Target, an ABM domain-containing protein: MSGHPARLDVRPPYYLVAFSSSRRPDLDGAAYARTAALMEQLVQRSPGYLGAESAAQGDKGITLSYWRDEASIREWKRNAEHLVAQQLGKEAWYAAYRTRVALVQREYGWEEEAAEAERDRRRE

Starting nanobody, numbered sequentially along the chain: QVQLQESGGGLVQAGGSLRLSCAASGRSISNYAMGWFRQAPGKEREFVATVSSIDGSIVYADFVKGRFTLSRDNAKNMVYLQMNSLKPEDTAVYYCGALKLGLGGSKPGPTLYWGQGTQVTVSS

Here is the predicted structure of the unmutated complex.
Amino acid sequence: MSGHPARLDVRPPYYLVAFSSSRRPDLDGAAYARTAALMEQLVQRSPGYLGAESAAQGDKGITLSYWRDEASIREWKRNAEHLVAQQLGKEAWYAAYRTRVALVQREYGWEEEAAEAERDRRRE
Amino acid sequence: QVQLQESGGGLVQAGGSLRLSCAASGRSISNYAMGWFRQAPGKEREFVATVSSIDGSIVYADFVKGRFTLSRDNAKNMVYLQMNSLKPEDTAVYYCGALKLGLGGSKPGPTLYWGQGTQVTVSS
């Protein structure tokens, strides 16, 4: 995909969950990947899930996920707790993380391709 | 920084019962998904049961099939596992776990705290 910031099909207001993390150097990559794949399948079916985007550099990662309401976030968390517990062995994957939940009231965006299309239309 | 201490293990004959207790300190368990796990000699630690921090829903491993009952007492900061109809294959060290889950869409974000374990031995 292009790597452009996520575009959602809904307008504000909606909820944002920001997850910032530092990974452990002894992370069990296979267990992490297996669990992440199962969580992706689950989240795609979760009512109220609007999408996500992430970026990582070194041991740091940021994931933003977008949700219709707080009830959807709570339901997802409940299902994720049981899934992760069933998948866990002895190891943790992160040295630290912080999760912030926010209500998005406004958004603004621009893309070079959209700006070019806008300019072309105005020449008509 | 939740600290967990298991108790209630011991030697019991097949068909017998035991009740395991997990005393938590340092933090309230109401904010964690609490669970029981077990590890038999030469095997990996395996999931037994969890209770969600969100709504108190409980999931059991398939091998439990009604023989074990997880319960939680938030006021006493205690978690229990009532084990009935015990079989020799239930012999293991049983661990209490507290799961704090940070979420970023499909990214798992567990922080796990474990107790020291309590030995359960079921003789034939």
């Amino acid at each position: 995909m292009s790597g452009h910031p996520a575009r959602l099909d809904v307008r504000p207001p909606y909820y944002l969950v920001a997850f910032s993390s530092s990974r452990r150097p002894d992370l069990d990559g296979a267990a992490y990947a297996r669990t992440a794949a199962l969580m992706e399948q689950l989240v795609q079916r979760s009512p109220g899930y609007l999408g996500a985007e992430s970026a990582a550099q070194g041991d740091k990662g940021i994931t933003l996920s977008y949700w219709r309401d707080e009830a959807s976030i709570r339901e997802w968390k409940r299902n994720a707790e049981h899934l992760v517990a069933q998948q866990l062995g002895k190891e943790a994957w992160y040295a630290a993380y912080r999760t912030r939940v926010a209500l998005v009231q406004r958004e603004y965006g621009w893309e070079e391709e959209a700006a070019e299309a806008e300019r072309d239309r105005r020449r008509e | 920084q939740v600290q967990l201490q298991e108790s209630g293990g011991g030697l019991v004959q097949a068909g017998g019962s035991l009740r395991l207790s997990c005393a938590a300190s340092g933090r309230s368990i109401s904010n964690y998904a609490m669970g029981w796990f077990r590890q038999a000699p030469g095997k990996e630690r395996e999931f037994v049961a969890t209770v969600s921090s969100i709504d108190g829903s409980i999931v059991y491993a398939d091998f439990v099939k009604g023989r074990f009952t997880l319960s939680r007492d938030n006021a006493k900061n205690m978690v229990y596992l009532q084990m009935n109809s015990l079989k020799p294959e239930d012999t293991a060290v049983y661990y209490c776990g507290a799961l704090k889950l940070g979420l970023g869409g499909s990214k798992p974000g567990p922080t796990l705290y474990w107790g020291q374990g309590t030995q359960v031995t079921v003789s034939s």

Every structure and every effect on binding described here came from computation rather than experiment.

## Design 1

Given Ile54Ser + Pro110Ala, predicted binding stayed about level, and the starting nanobody remained the reference. In the binder's CDR2 loop, Ile54 had lain against target Arg74, Lys77 and Arg78. Serine still touched the latter two and hydrogen-bonded to the Arg74 backbone. In CDR3, Pro110 had rested on target Val84, Leu88, Trp93 and Tyr94, a region alanine only grazed. The new bond may have offset the lost packing.

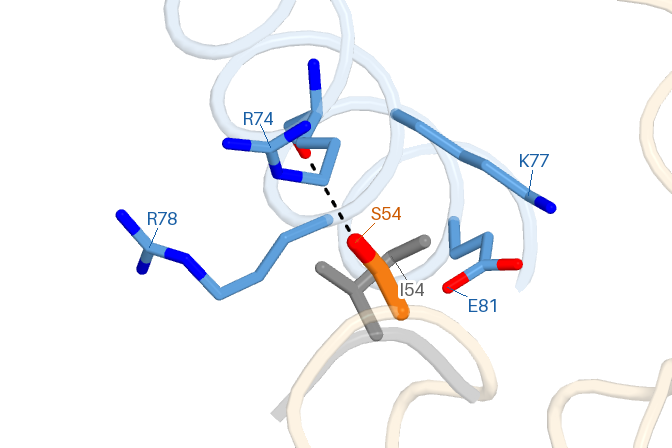
Ile54Ser is shown with target Arg74, Lys77, Arg78 and Glu81, the old side chain in gray, the new in orange and the target's residues in blue. In every panel, a dashed line is a polar contact in that particular model; a bond that most other predictions lack is treated as absent in the text.

## Design 2

The predicted effect of Thr50Phe + Asp55Ala on binding was negative. Phenylalanine kept position 50 against target Ala85 but lacked the hydroxyl for threonine's hydrogen bond to target His82. Alanine gave up Asp55's salt bridge to target Arg78 and found no stable partner. Either CDR2 loss could have mattered.

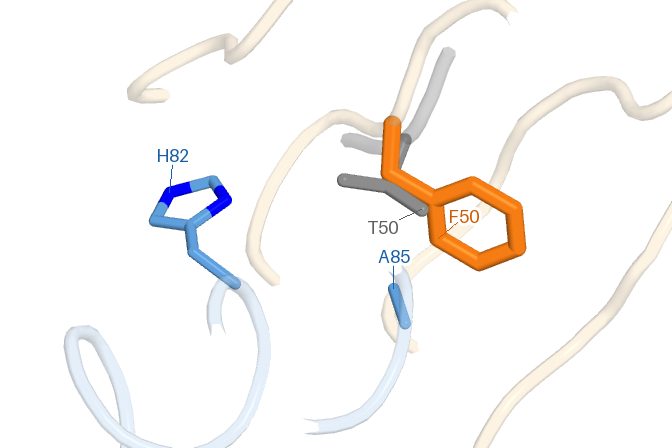
Thr50Phe is shown with target His82 and Ala85.

## Design 3

By the model's reckoning, Ser53Thr + Pro108Gln bound far more weakly than the reference. No reliable pose emerged, so only the old contacts offered clues. Ser53 had hydrogen-bonded to target Glu81 through both backbone and side chain. Pro108 had nestled among target Tyr32, Thr35, Ala36, Met39 and Trp93. That largely nonpolar patch may have suited glutamine poorly, or threonine's extra methyl may have disturbed the Glu81 bonds.

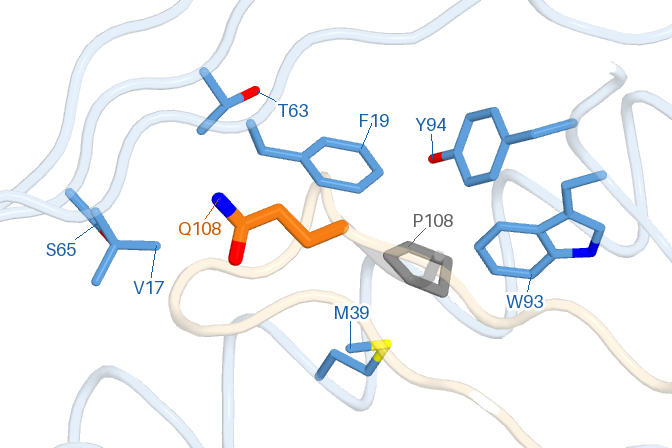
Pro108Gln is shown with target residues including Phe19, Met39, Trp93 and Tyr94.

## Design 4

The binder was changed by Gly102Leu + Lys107Asp, and the computed result was impaired binding. Leucine exchanged glycine's backbone hydrogen bond to target Tyr97 for packing against Phe19, Tyr94 and Tyr97. Aspartate kept lysine's contact with target Thr63, hydrogen-bonded to it and also reached Phe19. These added contacts did not explain the decline. Lost glycine flexibility or the reversed charge may have been costly.

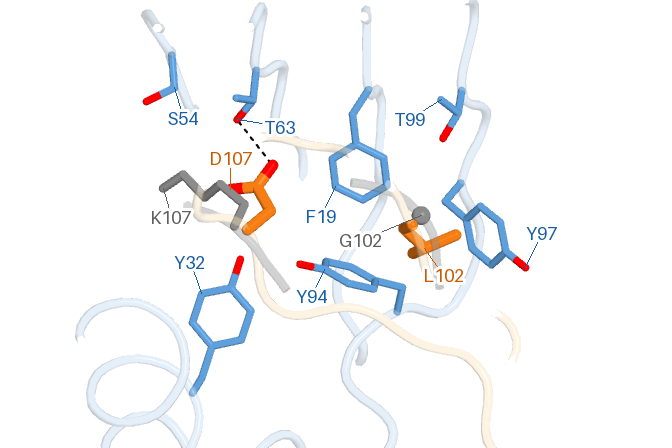
Gly102Leu + Lys107Asp is shown with target residues including Phe19, Thr63, Tyr94 and Tyr97.

## Design 5

With Gly104Trp + Ser106Met, predicted affinity worsened. Gly104 had only brushed target Phe19 and Thr63, whereas tryptophan lay against Val17 and Lys77. Methionine lost serine's hydrogen bond to target Glu40 but kept touching it and extended to Val43, Ala52 and Thr63. Two large side chains may have been more than this stretch of CDR3 could comfortably hold.

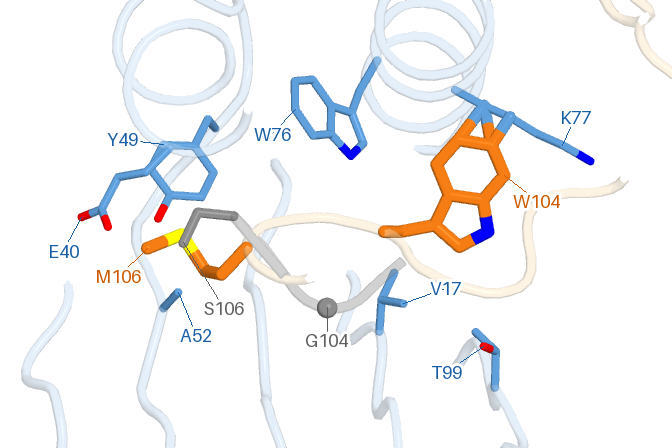
Gly104Trp + Ser106Met is shown with target residues including Val17, Glu40, Ala52 and Lys77.

## Design 6

Modelled binding dropped given Leu99Met + Gly102Leu + Leu112Asp. Methionine moved position 99 from target Glu81 and Val84 to Ala85. Leu102 again replaced the backbone bond to target Tyr97 with packing. Aspartate abandoned Leu112's contact with target Leu88, and the binder's Pro110 slipped off target Val84 and Trp93. Eroded hydrophobic contact at both ends of CDR3 was a plausible cause.

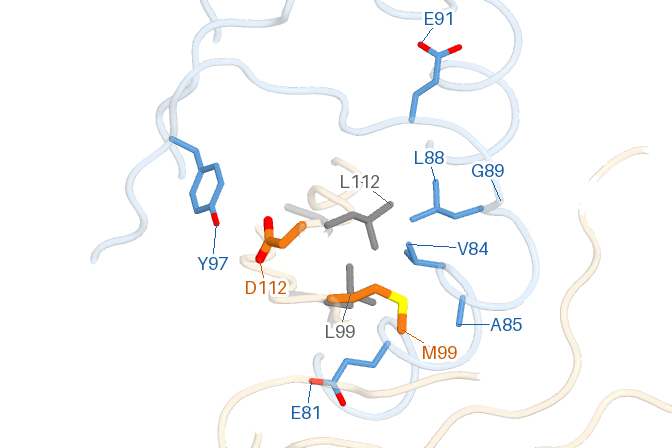
Leu99Met and Leu112Asp are shown with target residues including Glu81, Val84, Ala85 and Leu88.

## Design 7

The computed effect of Ser52Thr + Pro108Arg was strongly negative, and the complex could not be modelled with confidence. Ser52 had hydrogen-bonded to target Glu81, while Pro108 had occupied the patch around target Met39. As in design 3, a branched residue beside Glu81 came together with a polar one at 108, so their effects could not be separated.

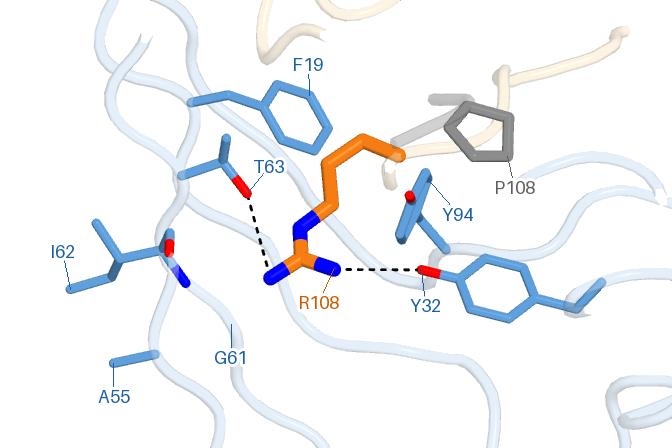
Pro108Arg is shown with target residues including Phe19, Tyr32, Thr63 and Tyr94.

## Design 8

The model rated Leu103Ile + Pro108Ile + Thr111His a stronger binder, and it became the reference. Ile103 preserved leucine's contacts with target Trp76 and Lys77. Ile108 kept only target Met39 among proline's partners, while His111 settled against target Tyr97, which threonine had scarcely reached. The binder's Gly105 also gained a backbone hydrogen bond to target Ser65. CDR3 may have found a better overall fit. Proline was evidently dispensable at 108, at least with a hydrophobic replacement.

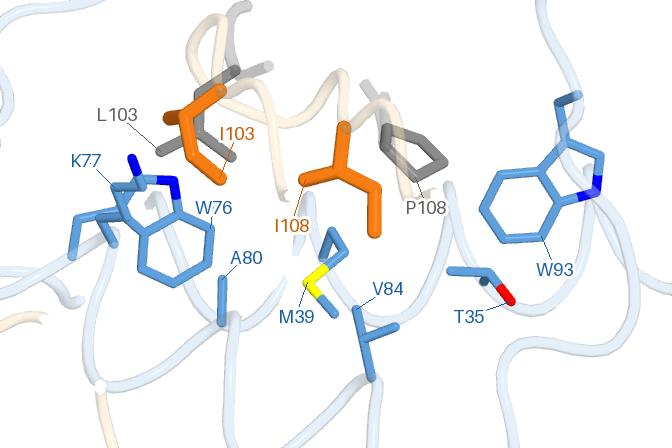
Leu103Ile and Pro108Ile are shown with target residues including Met39, Trp76, Lys77 and Trp93.

## Design 9

Changing the binder by Ala33Leu + Ile54Asp had no net effect on predicted binding, and the reference stood. In CDR1, leucine added target His82 to alanine's contact with Glu81. Asp54 stayed against target Arg74, left Lys77 and formed a salt bridge with Arg78, suiting this basic patch. The binder's Phe47 and Thr50, however, lost contact with target Ala85, perhaps cancelling the gains.

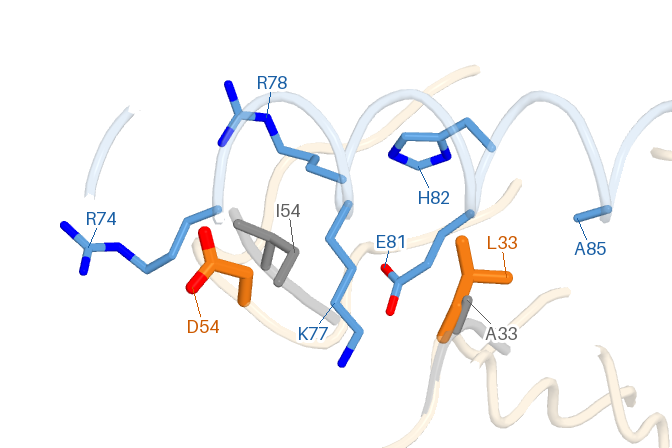
Ala33Leu + Ile54Asp is shown with target residues including Arg74, Arg78, Glu81 and His82.

## Design 10

Under Val59Asp + Gly102Tyr, expected affinity declined. Asp59 retained valine's contact with target His82 and added a hydrogen bond to Gln86. Tyr102 leaned on target Tyr97 in place of glycine's backbone bond. As with leucine, a large side chain at 102 accompanied a decline, suggesting that the loop preferred glycine, although partly burying Asp59 could also have hurt.

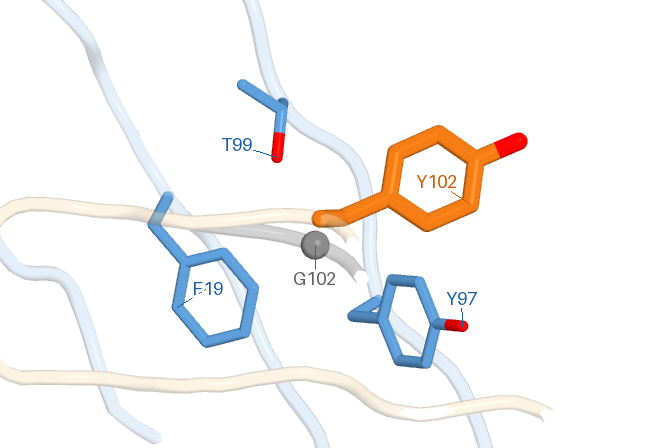
Gly102Tyr is shown with target Phe19, Tyr97 and Thr99.

## Design 11

Given Ser106Ala + Pro110Phe, predicted binding rose, and both changes entered the reference. Alanine stayed against target Met39 and Glu40 without serine's hydrogen bond. Pro110 had by then rested only on target Trp93, whereas phenylalanine spread across Val84, Gly89, Glu91 and Ala92. The binder's Gly102 and Gly109 lost backbone bonds to target Tyr97, but Ile103 gained one to target Thr99, and Ile108 reached target Trp76. Broader packing probably outweighed the lost bonds.

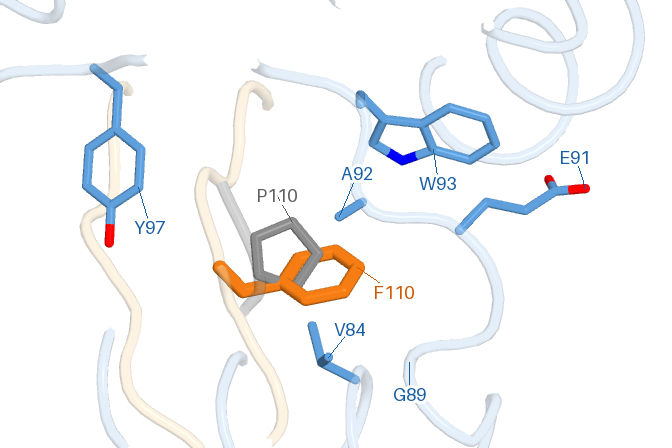
Pro110Phe is shown with target residues including Val84, Gly89, Glu91, Ala92 and Trp93.

## Design 12

The modelled effect of Ile54Val + Asp55Tyr was positive, making this the new reference. Valine retained isoleucine's contacts with target Arg74, Lys77 and Arg78. Tyrosine surrendered the salt bridge to Arg78 and only skimmed the target helix. These local contacts did not explain the gain. It may have arisen elsewhere, as the binder's Ser52, Leu101 and Ile103 picked up target His82, Val84 and Ile73, respectively.

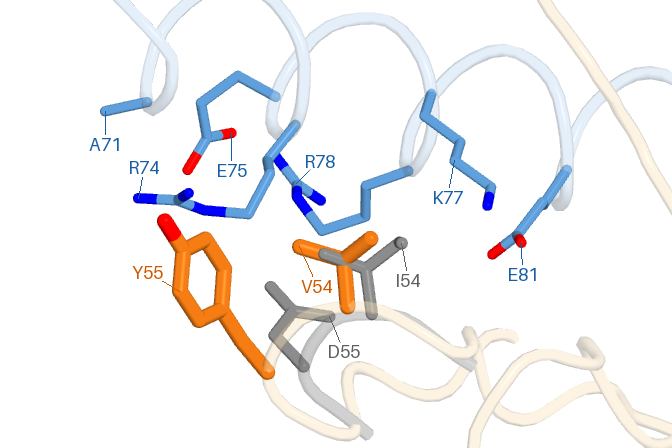
Ile54Val + Asp55Tyr is shown with target residues including Arg74, Glu75, Lys77 and Arg78.

## Design 13

By the model's estimate, Tyr55Lys + Gly105Thr was a much weaker binder than the reference. Lysine made no lasting contact and brought positive charge toward an already basic patch. Thr105 kept glycine's backbone hydrogen bond to target Trp76 but lost the one to Ser65. The binder's Ile103 and Ala106 also left target Trp76 and Met39, respectively, suggesting that the branched side chain had displaced the loop.

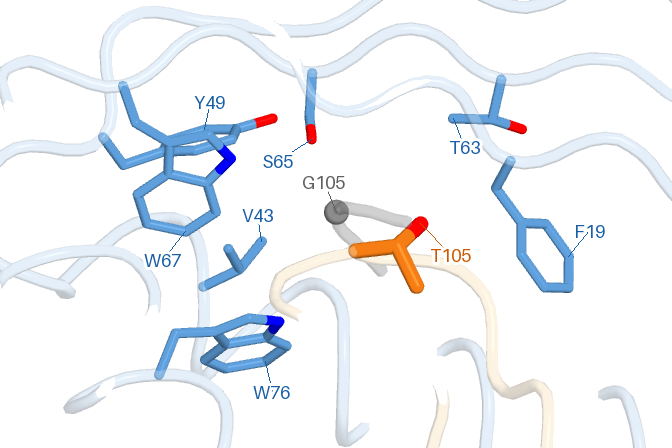
Gly105Thr is shown with target residues including Thr63, Ser65, Trp67 and Trp76.

## Design 14

The binder received Leu101Arg + Gly104His + Ile108Glu, and severe impairment of binding was predicted. Arginine left Leu101's place on target Ala80, Glu81 and Val84 for Tyr97. Histidine met target Lys77, where glycine had only grazed residues around Phe19. Glutamate lost Ile108's hold on target Met39, Trp76 and Ala80. Backbone bonds to target Ser65 and Thr99 also disappeared. Putting charges in place of two hydrophobic residues probably unseated CDR3.

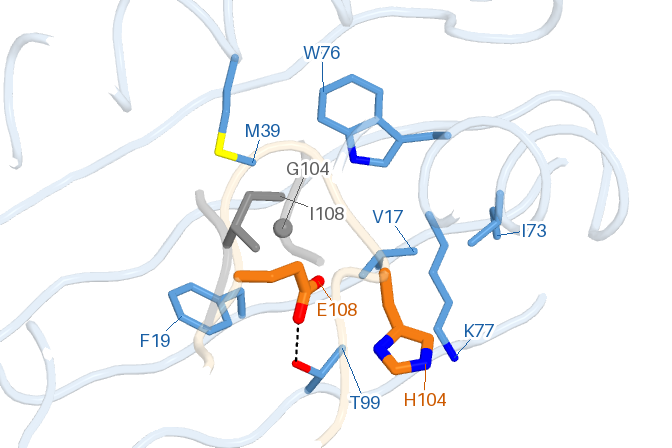
Gly104His and Ile108Glu are shown with target residues including Phe19, Met39, Trp76 and Lys77.

## Design 15

With Lys107Arg + Gly109Ser, computed affinity worsened sharply. Arginine kept lysine's contacts with target Phe19 and Thr63 and added a hydrogen bond to Tyr32. Serine pressed on target Phe19, Tyr94 and Tyr97, which glycine had only brushed. Meanwhile, the binder's Ile103 and Ile108 lost target Ile73 and Trp76, respectively. The added bulk may have shifted the loop, though the contacts hardly explained so large a fall.

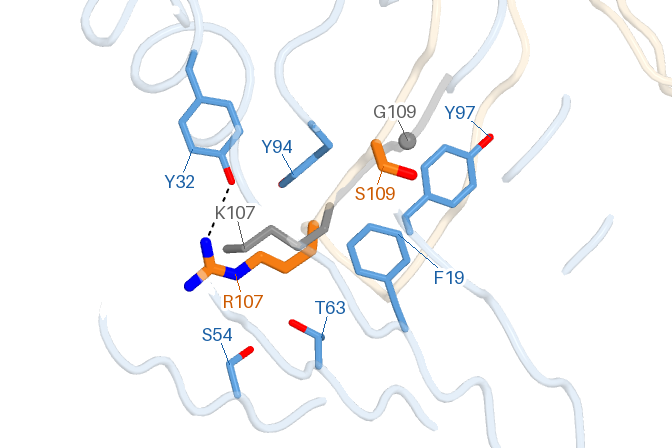
Lys107Arg + Gly109Ser is shown with target residues including Phe19, Tyr32, Thr63 and Tyr97.

## What the predictions favored

Design 12 was the best overall, with a confidently modelled interface and far stronger predicted binding than the start. It carried Ile54Val + Asp55Tyr + Leu103Ile + Ser106Ala + Pro108Ile + Pro110Phe + Thr111His.

Final nanobody: QVQLQESGGGLVQAGGSLRLSCAASGRSISNYAMGWFRQAPGKEREFVATVSSVYGSIVYADFVKGRFTLSRDNAKNMVYLQMNSLKPEDTAVYYCGALKLGIGGAKIGFHLYWGQGTQVTVSS

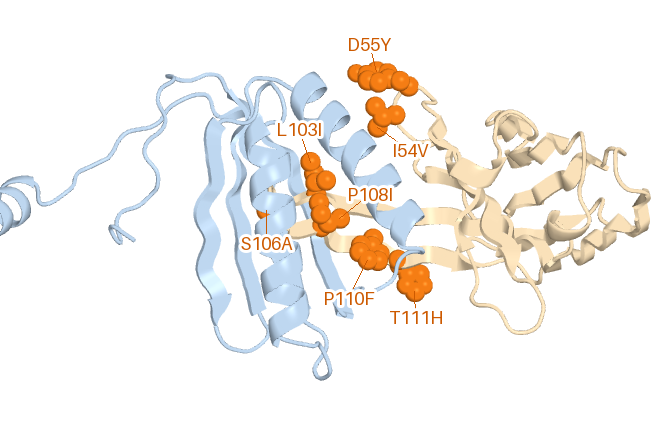
The final complex is shown with the target in pale blue, the binder in pale orange and the side chains that differ from the start as orange spheres.

Because changes always came in groups, single-position preferences remained inferences. In CDR2, the predictions favored small hydroxyl residues: Ser52 and Ser53 bonding to target Glu81, and Thr50 and Ser57 to target His82. Position 54 tolerated varied side chains, and the salt bridge from 55 was dispensable. Framework Phe37 and Phe47 covered target Ala85, while Glu44 paired with target Lys90.

In CDR3, they favored hydrophobic side chains: Leu99, Leu101 and Phe110 around target Val84, Ile103 and Ile108 against target Trp76, and Leu112 on target Leu88. A small residue suited 106, and lysine was best retained at 107.

The changes to avoid, by these predictions, were charges at binder positions 101, 108 and 112, glutamine at 108, disturbance of the bonds to target Glu81 and His82, and replacement of the binder's glycines at 102, 104, 105 and 109, even when a larger residue added contacts.